# Shaping a nanobody against a TipAS domain, swap by swap

A cysteine sits in a helix at the binding site, with a histidine and a phenylalanine a little further along. It belongs to the target, a TipAS antibiotic-recognition domain-containing protein from Bacillales.

Target sequence: MHIFNHSSVLPLKEQYANEARLIYGETDAYKVYNETMENLSADEKEKRFSDIEEIYKQIASCIDQDPSSDEVQRLIEEWKENLMHFMTCDEELLACIAHTYKFDARFKSYFNQYGNEGLADFLYSAIMQNINR

Starting nanobody: QVQLQESGGGLVQAGGSLRLSCAASGSISRGSVMTWYRQAPGKQREWVATMIFRAYTMYASSVEGRFTLSRDNAKNTVYLQMNSLKPEDTAVYYCNLVQGVNEYWGQGTQVTVSS

Computed backbone of the complex, before any changes:
């Protein structure tokens, strides 16, 4: 049974894996990510993806706030901590991720499903504010 | 401190091609974001294309399939190959570099496409 009419919107798990491969695919960080994922059980993988999805939902509920607010920045710190389960995050990597959200239509489409059309741009602003502190 | 210099602009007839260069005076890190913007007279600056990290490229829908980004790391230079040019592509093209919190802009290069 078909889920969709060949939509460009992917499930969160595939979107996240595609981001990591496209951005970091020949780096030591991506090799560490792959090795980490190979050692996780199915339940552990599902937990990790559920955790990041919950963080995105919480950030979406704050979209009317200033991206630099303490509440938003606390959520960005949680988002960074989730990423650090898989790879080392420095300012350059975080800026690259933020810019994928700003420019890549696939991530914009993914984030729109949380009901807030501007979520990708909000994430860009919040991440860039975080690394610029 | 990084300085960016665009080059390769000029006058070309519709259907023609140009290659823009953005050369950096300092090192470009692997974790860079290189973006081309353009601005036509009386219009707001608009995004054209972005290369993230090594070769992760994205294009505005108006140029996708006609414009291609490439990079020469030995020369600290990013290229924008512009094919099938249209009069609507006439603008000043600006190169932008982001490395972490640092943002740099070139001075721009004029592209004029005659009908």

Both the structures and the verdicts on whether a swap helps or hurts binding come from computation, not experiment. Numbering runs sequentially along each chain, with no antibody scheme.

Initially, the nanobody's V33 and I52 lie against the target's C96 and H99, while its W47, T50 and M58 meet the target's F103. Each variant is built on, and compared with, the best design so far, called the parent.

## S29A+S32A+F53Y

Problem: What happens when two CDR1 serines become alanines and CDR2 gains a tyrosine?

Solution: The variant is expected to reduce affinity sharply, and its position on the target is uncertain. In the parent, S29 hydrogen-bonds to target E92, S32 grazes C96, and F53 rests on T27. Alanine cannot make that side-chain bond, a plausible cost, though no swap is isolated.

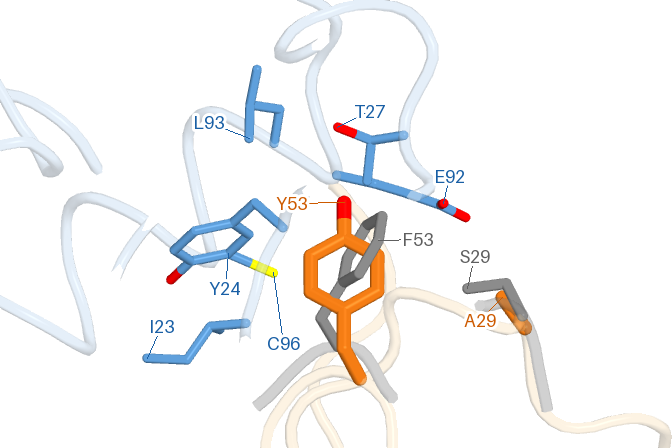
F53Y and S29A near target T27, E92 and C96, with old side chains gray, new ones orange and target residues blue. Each close-up shows one of several predicted models, with close polar atoms joined by dashes; the text goes by what most predictions agree on, which may be fewer bonds.

## G100E+V101D

Problem: How do two acidic residues fare in CDR3?

Solution: A large loss of affinity is expected, with no reliable binding geometry. The parent's G100 lies close to target E91 and E92, and its V101 leans on target I131 and N132. The new carboxylates may be repelled by the glutamates and suit the isoleucine poorly.

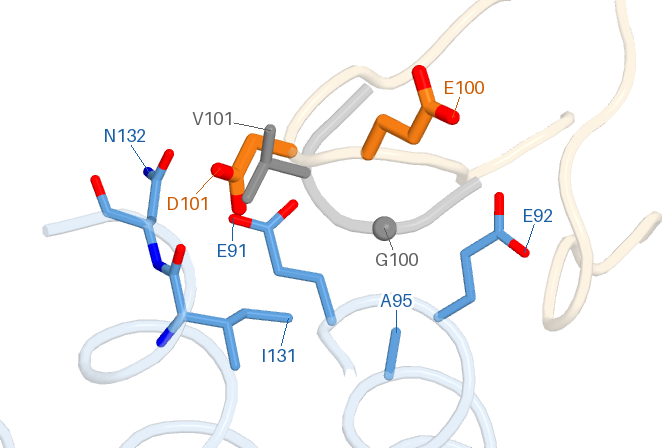
G100E and V101D, overlaid on the parent's pose, near target E91, E92 and I131.

## Y56V+G100F

Problem: What if CDR2 gives up an aromatic ring and CDR3 gains one?

Solution: Predicted affinity falls steeply, and the complex cannot be modelled with confidence. The parent's Y56 contacts target L22, I23 and T100 and hydrogen-bonds to D104 and R106. Valine lacks both its reach and its hydroxyl, while phenylalanine may crowd the space around the nanobody's G100.

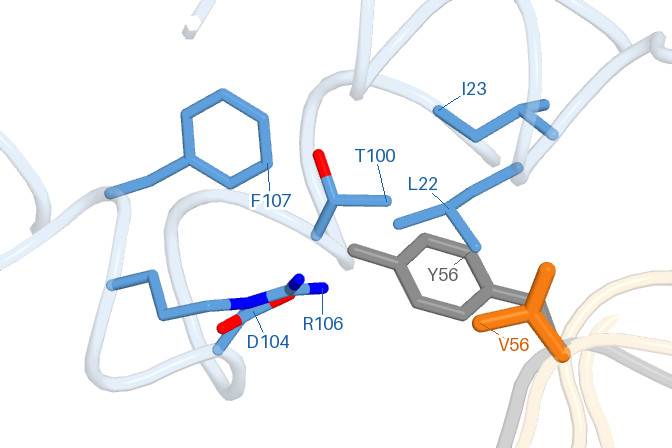
Y56V, overlaid on the parent's pose, among target L22, T100, D104 and R106.

## S32T+R54L+Y56H

Problem: What comes of a threonine in CDR1 with a leucine and a histidine in CDR2?

Solution: Together they are expected to reduce affinity greatly, leaving the placement in doubt. The parent's S32 only brushes target C96, as R54 does E26 and T27. Y56 has the most to lose, and the shorter histidine may miss its partners, but the blame cannot be separated.

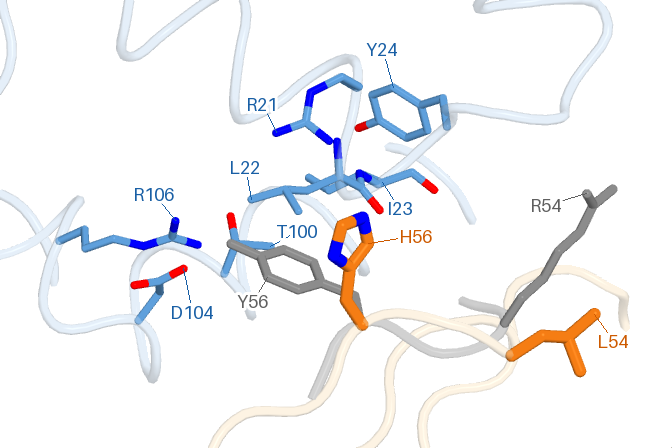
Y56H and R54L, overlaid on the parent's pose, near target L22, I23 and D104.

## I52L+R54V

Problem: How does CDR2 respond to an isomer of isoleucine plus a valine?

Solution: This pair is expected to reduce affinity. I52 touches target C96, H99 and T100, whereas L52 keeps only C96, suggesting that the branching of the side chain matters. V54 also loses the arginine's faint contact with target E26 and T27.

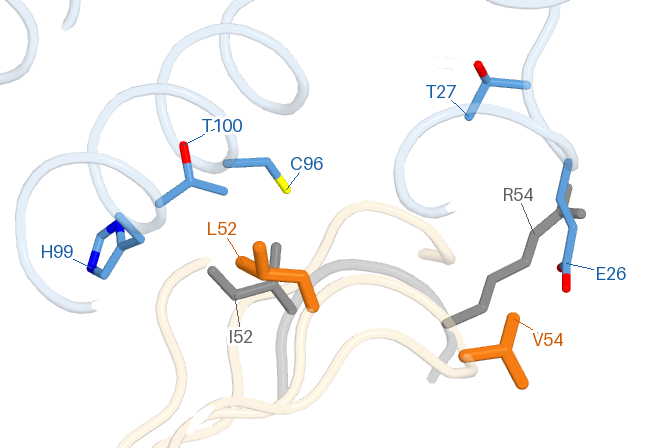
I52L and R54V beside target T27, C96, H99 and T100.

## G31I+R54S+M58V

Problem: What follows from enlarging one CDR1 residue and shrinking two in CDR2?

Solution: Expected affinity drops a long way, and no dependable arrangement emerges. In the parent, G31 skims target E92 and C96, R54 skims E26 and T27, and M58 lies against F103 and D104. Isoleucine may strain a backbone suited to glycine, but the contacts do not identify a cause.

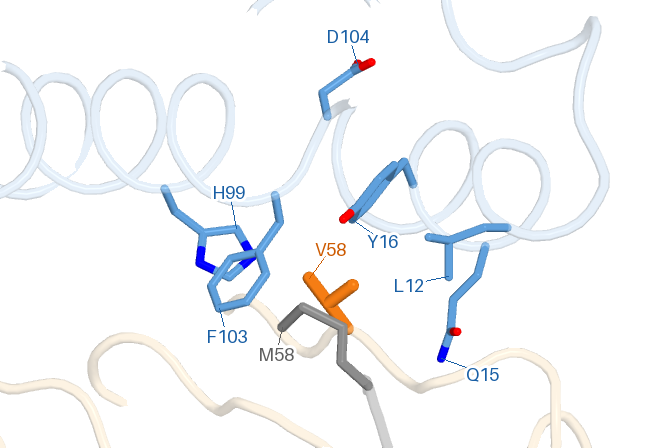
M58V near target F103 and D104.

## G31M+F53G

Problem: What if CDR1 trades a glycine for methionine while CDR2 trades a phenylalanine for glycine?

Solution: The variant is expected to enhance affinity and becomes the parent. Where G31 hardly met the target, M31 nestles against I23, Y24, E92, L93 and C96. G53 gives up the contact with target T27, and the nanobody's Y56 leaves I23. A flexible side chain filling this largely hydrophobic patch probably outweighs those losses, though the glycine may contribute.

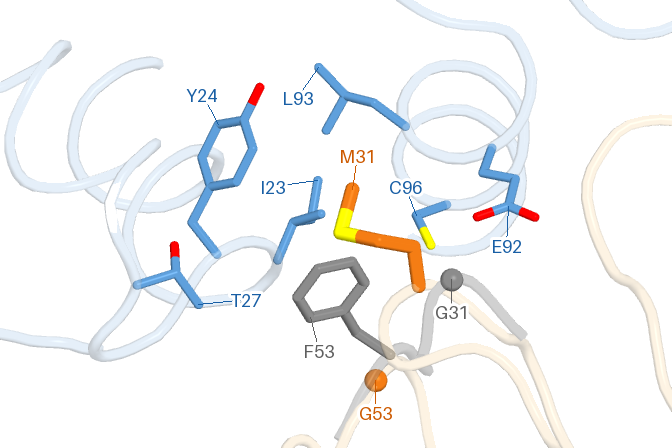
G31M and F53G with target I23, Y24, T27, E92, L93 and C96.

## R54E+A55L+Q99R

Problem: How do a charge reversal and a leucine in CDR2 combine with an arginine in CDR3?

Solution: Predicted affinity rises, and all three swaps are carried forward. Neither R54 nor A55 had a lasting contact. Now E54 lies against target Y24 and G25, L55 lies against L22 and G25, and their backbones hydrogen-bond to the backbones of I23 and L22, respectively. R99 turns the glutamine's glancing contact with target E92 into a salt bridge. Any of these gains could matter.

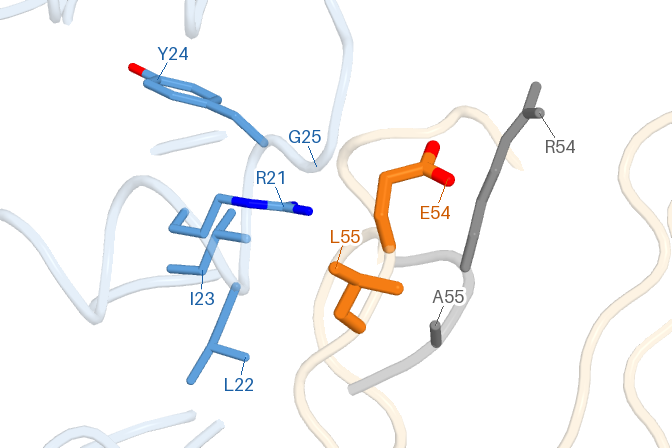
R54E and A55L alongside target L22, I23, Y24 and G25.

## E54N+L55I

Problem: What do asparagine and isoleucine do at those same CDR2 positions?

Solution: They are expected to reduce affinity. Both backbone hydrogen bonds disappear: N54 merely grazes target E26, and I55 grazes R21, L22 and E26. The nanobody's M31 also loses target I23. Side chains evidently can influence whether the backbones pair.

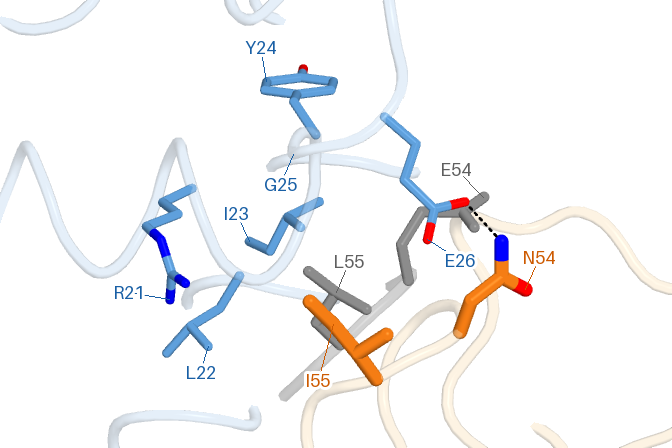
E54N and L55I near target R21, L22, I23 and E26.

## M31L+Y56R

Problem: What is the effect of leucine in CDR1 together with arginine in CDR2?

Solution: Affinity is expected to fall markedly. L31 touches target C96 but loses I23. R56 replaces the tyrosine's packing against target L22, T100 and D104 with salt bridges to E19 and D104, yet sits near the positive R106. The nanobody's E54 also loses its backbone bond and packing. The new salt bridges apparently cannot offset the repulsion and lost fit.

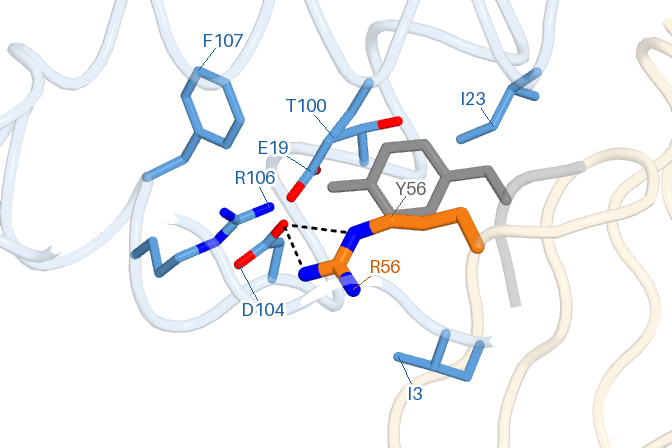
Y56R among target E19, T100, D104 and R106.

## M58V

Problem: What does this CDR2 swap do by itself?

Solution: It is expected to enhance affinity and joins the parent. M58 touches target F103 and D104, while V58 touches only D104, so the contacts do not explain the gain. Valine's preference for β-strands might help. The same swap appeared in an unfavorable triple on the starting design, a reminder that a group's outcome need not apply to each member.

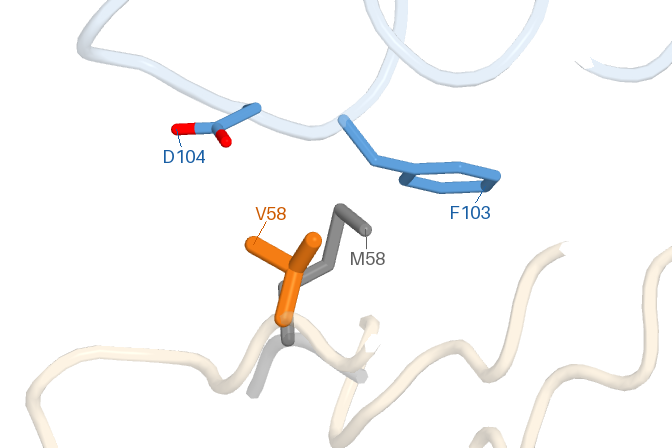
M58V beside target F103 and D104.

## R30Y+M31D+V98S

Problem: How do tyrosine and aspartate in CDR1 fare with serine in CDR3?

Solution: A severe reduction in affinity is predicted, and the binding position is unresolved. The parent's R30 rests on target T27, M31 on I23, Y24, E92 and L93, and V98 on H99. Aspartate would bring a negative charge to a greasy patch beside E92, and serine offers H99 less nonpolar surface; both are plausible costs.

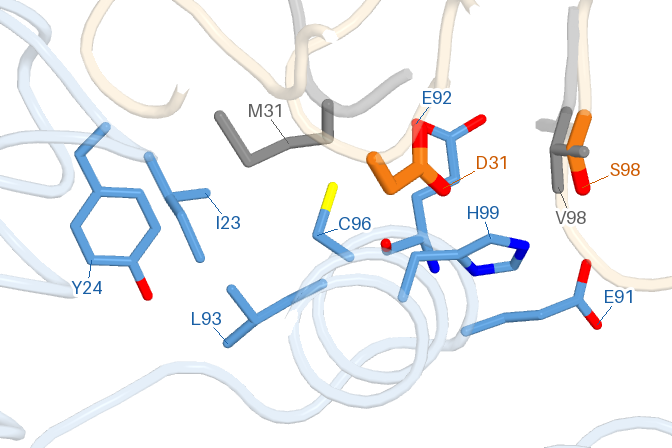
M31D and V98S, overlaid on the parent's pose, near target Y24, E92, L93 and H99.

## V33S

Problem: What happens when one CDR1 valine becomes a serine?

Solution: This single swap is expected to reduce affinity greatly. V33 touches both target C96 and H99, but S33 keeps only H99, and the nanobody's Y56 loses a contact with target I3. The cysteine appears to favor nonpolar cover, which a small hydroxyl-bearing side chain cannot supply.

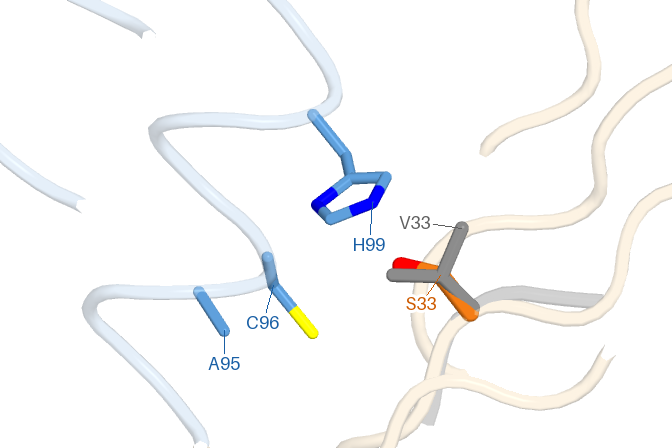
V33S next to target C96 and H99.

## T50V+L55N

Problem: What if CDR2 becomes less polar at one position and more polar at another?

Solution: Lower affinity is expected. V50 meets target F103 as T50 does. N55, however, loses the backbone bond to target L22 and only brushes L22, I23 and G25. The nanobody's E54 also leaves target Y24, and its Y56 leaves I3. That makes L55N the likelier cause.

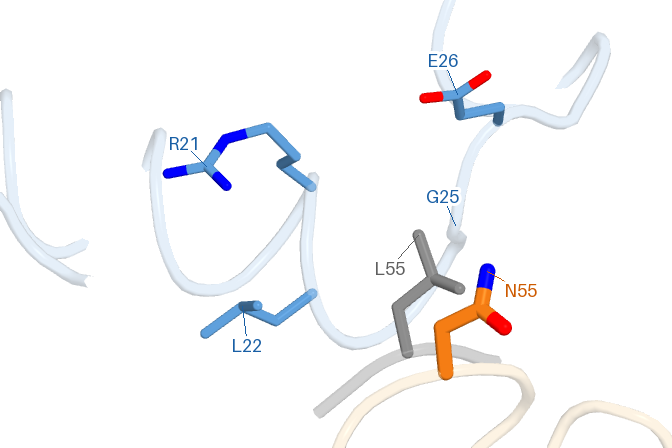
L55N near target R21, L22 and G25.

## E54S

Problem: How does serine compare with glutamate at this CDR2 position?

Solution: The swap is expected to reduce affinity. S54 keeps the backbone bond to target I23 and adds another hydrogen bond to that backbone, but no longer lies against Y24 and G25. The nanobody's L55 loses target G25, and its Y56 loses I3 and a backbone bond to L22. Glutamate seems to support the fit of the whole segment, though length alone cannot explain this, since arginine made little contact here.

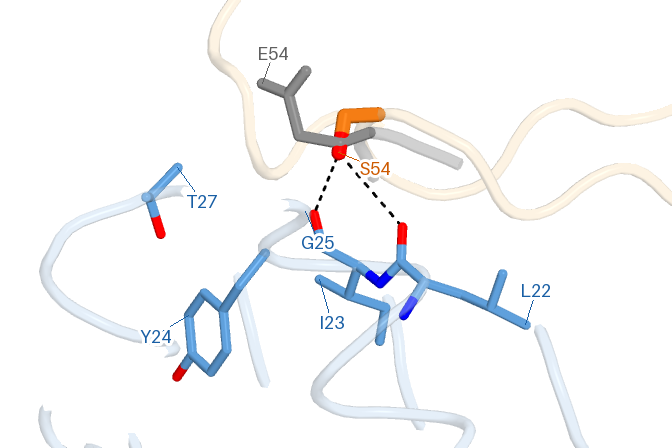
E54S alongside target I23, Y24 and G25.

## What this target wants

The best design carries G31M+F53G+R54E+A55L+M58V+Q99R. Its interface is modelled confidently, and its predicted affinity is far above the starting design's.

Final nanobody: QVQLQESGGGLVQAGGSLRLSCAASGSISRMSVMTWYRQAPGKQREWVATMIGELYTVYASSVEGRFTLSRDNAKNTVYLQMNSLKPEDTAVYYCNLVRGVNEYWGQGTQVTVSS

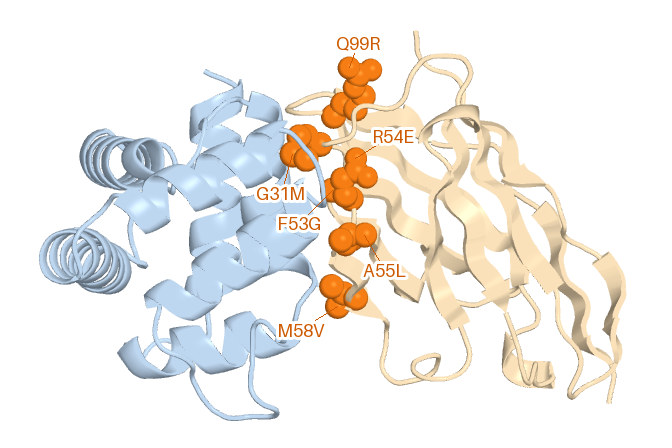
The final complex, with the target pale blue, the nanobody pale orange and the changed side chains as orange spheres.

The predictions favor nonpolar cover for the target helix bearing C96 and H99, supplied by the nanobody's V33, I52 and V98, with the clearest evidence for V33. They also favor a flexible methionine at nanobody position 31, reaching target I23, Y24 and L93.

In CDR2, the favored E54, L55 and Y56 pair their backbones with target L22 and I23, and the tyrosine also hydrogen-bonds to target D104. Valine is preferred to methionine at nanobody position 58. The nanobody's W47 and T50 flank target F103, while its S29 and R99 give target E92 a hydrogen bond and a salt bridge.

The predictions argue against serine at nanobody positions 33 and 54. More tentatively, because these swaps came in groups, they disfavor acids near target E91 and E92, replacing the nanobody's I52, L55 or Y56, and placing positive charge beside target R106. An added hydrogen bond or salt bridge is not expected to help when the surrounding packing is lost.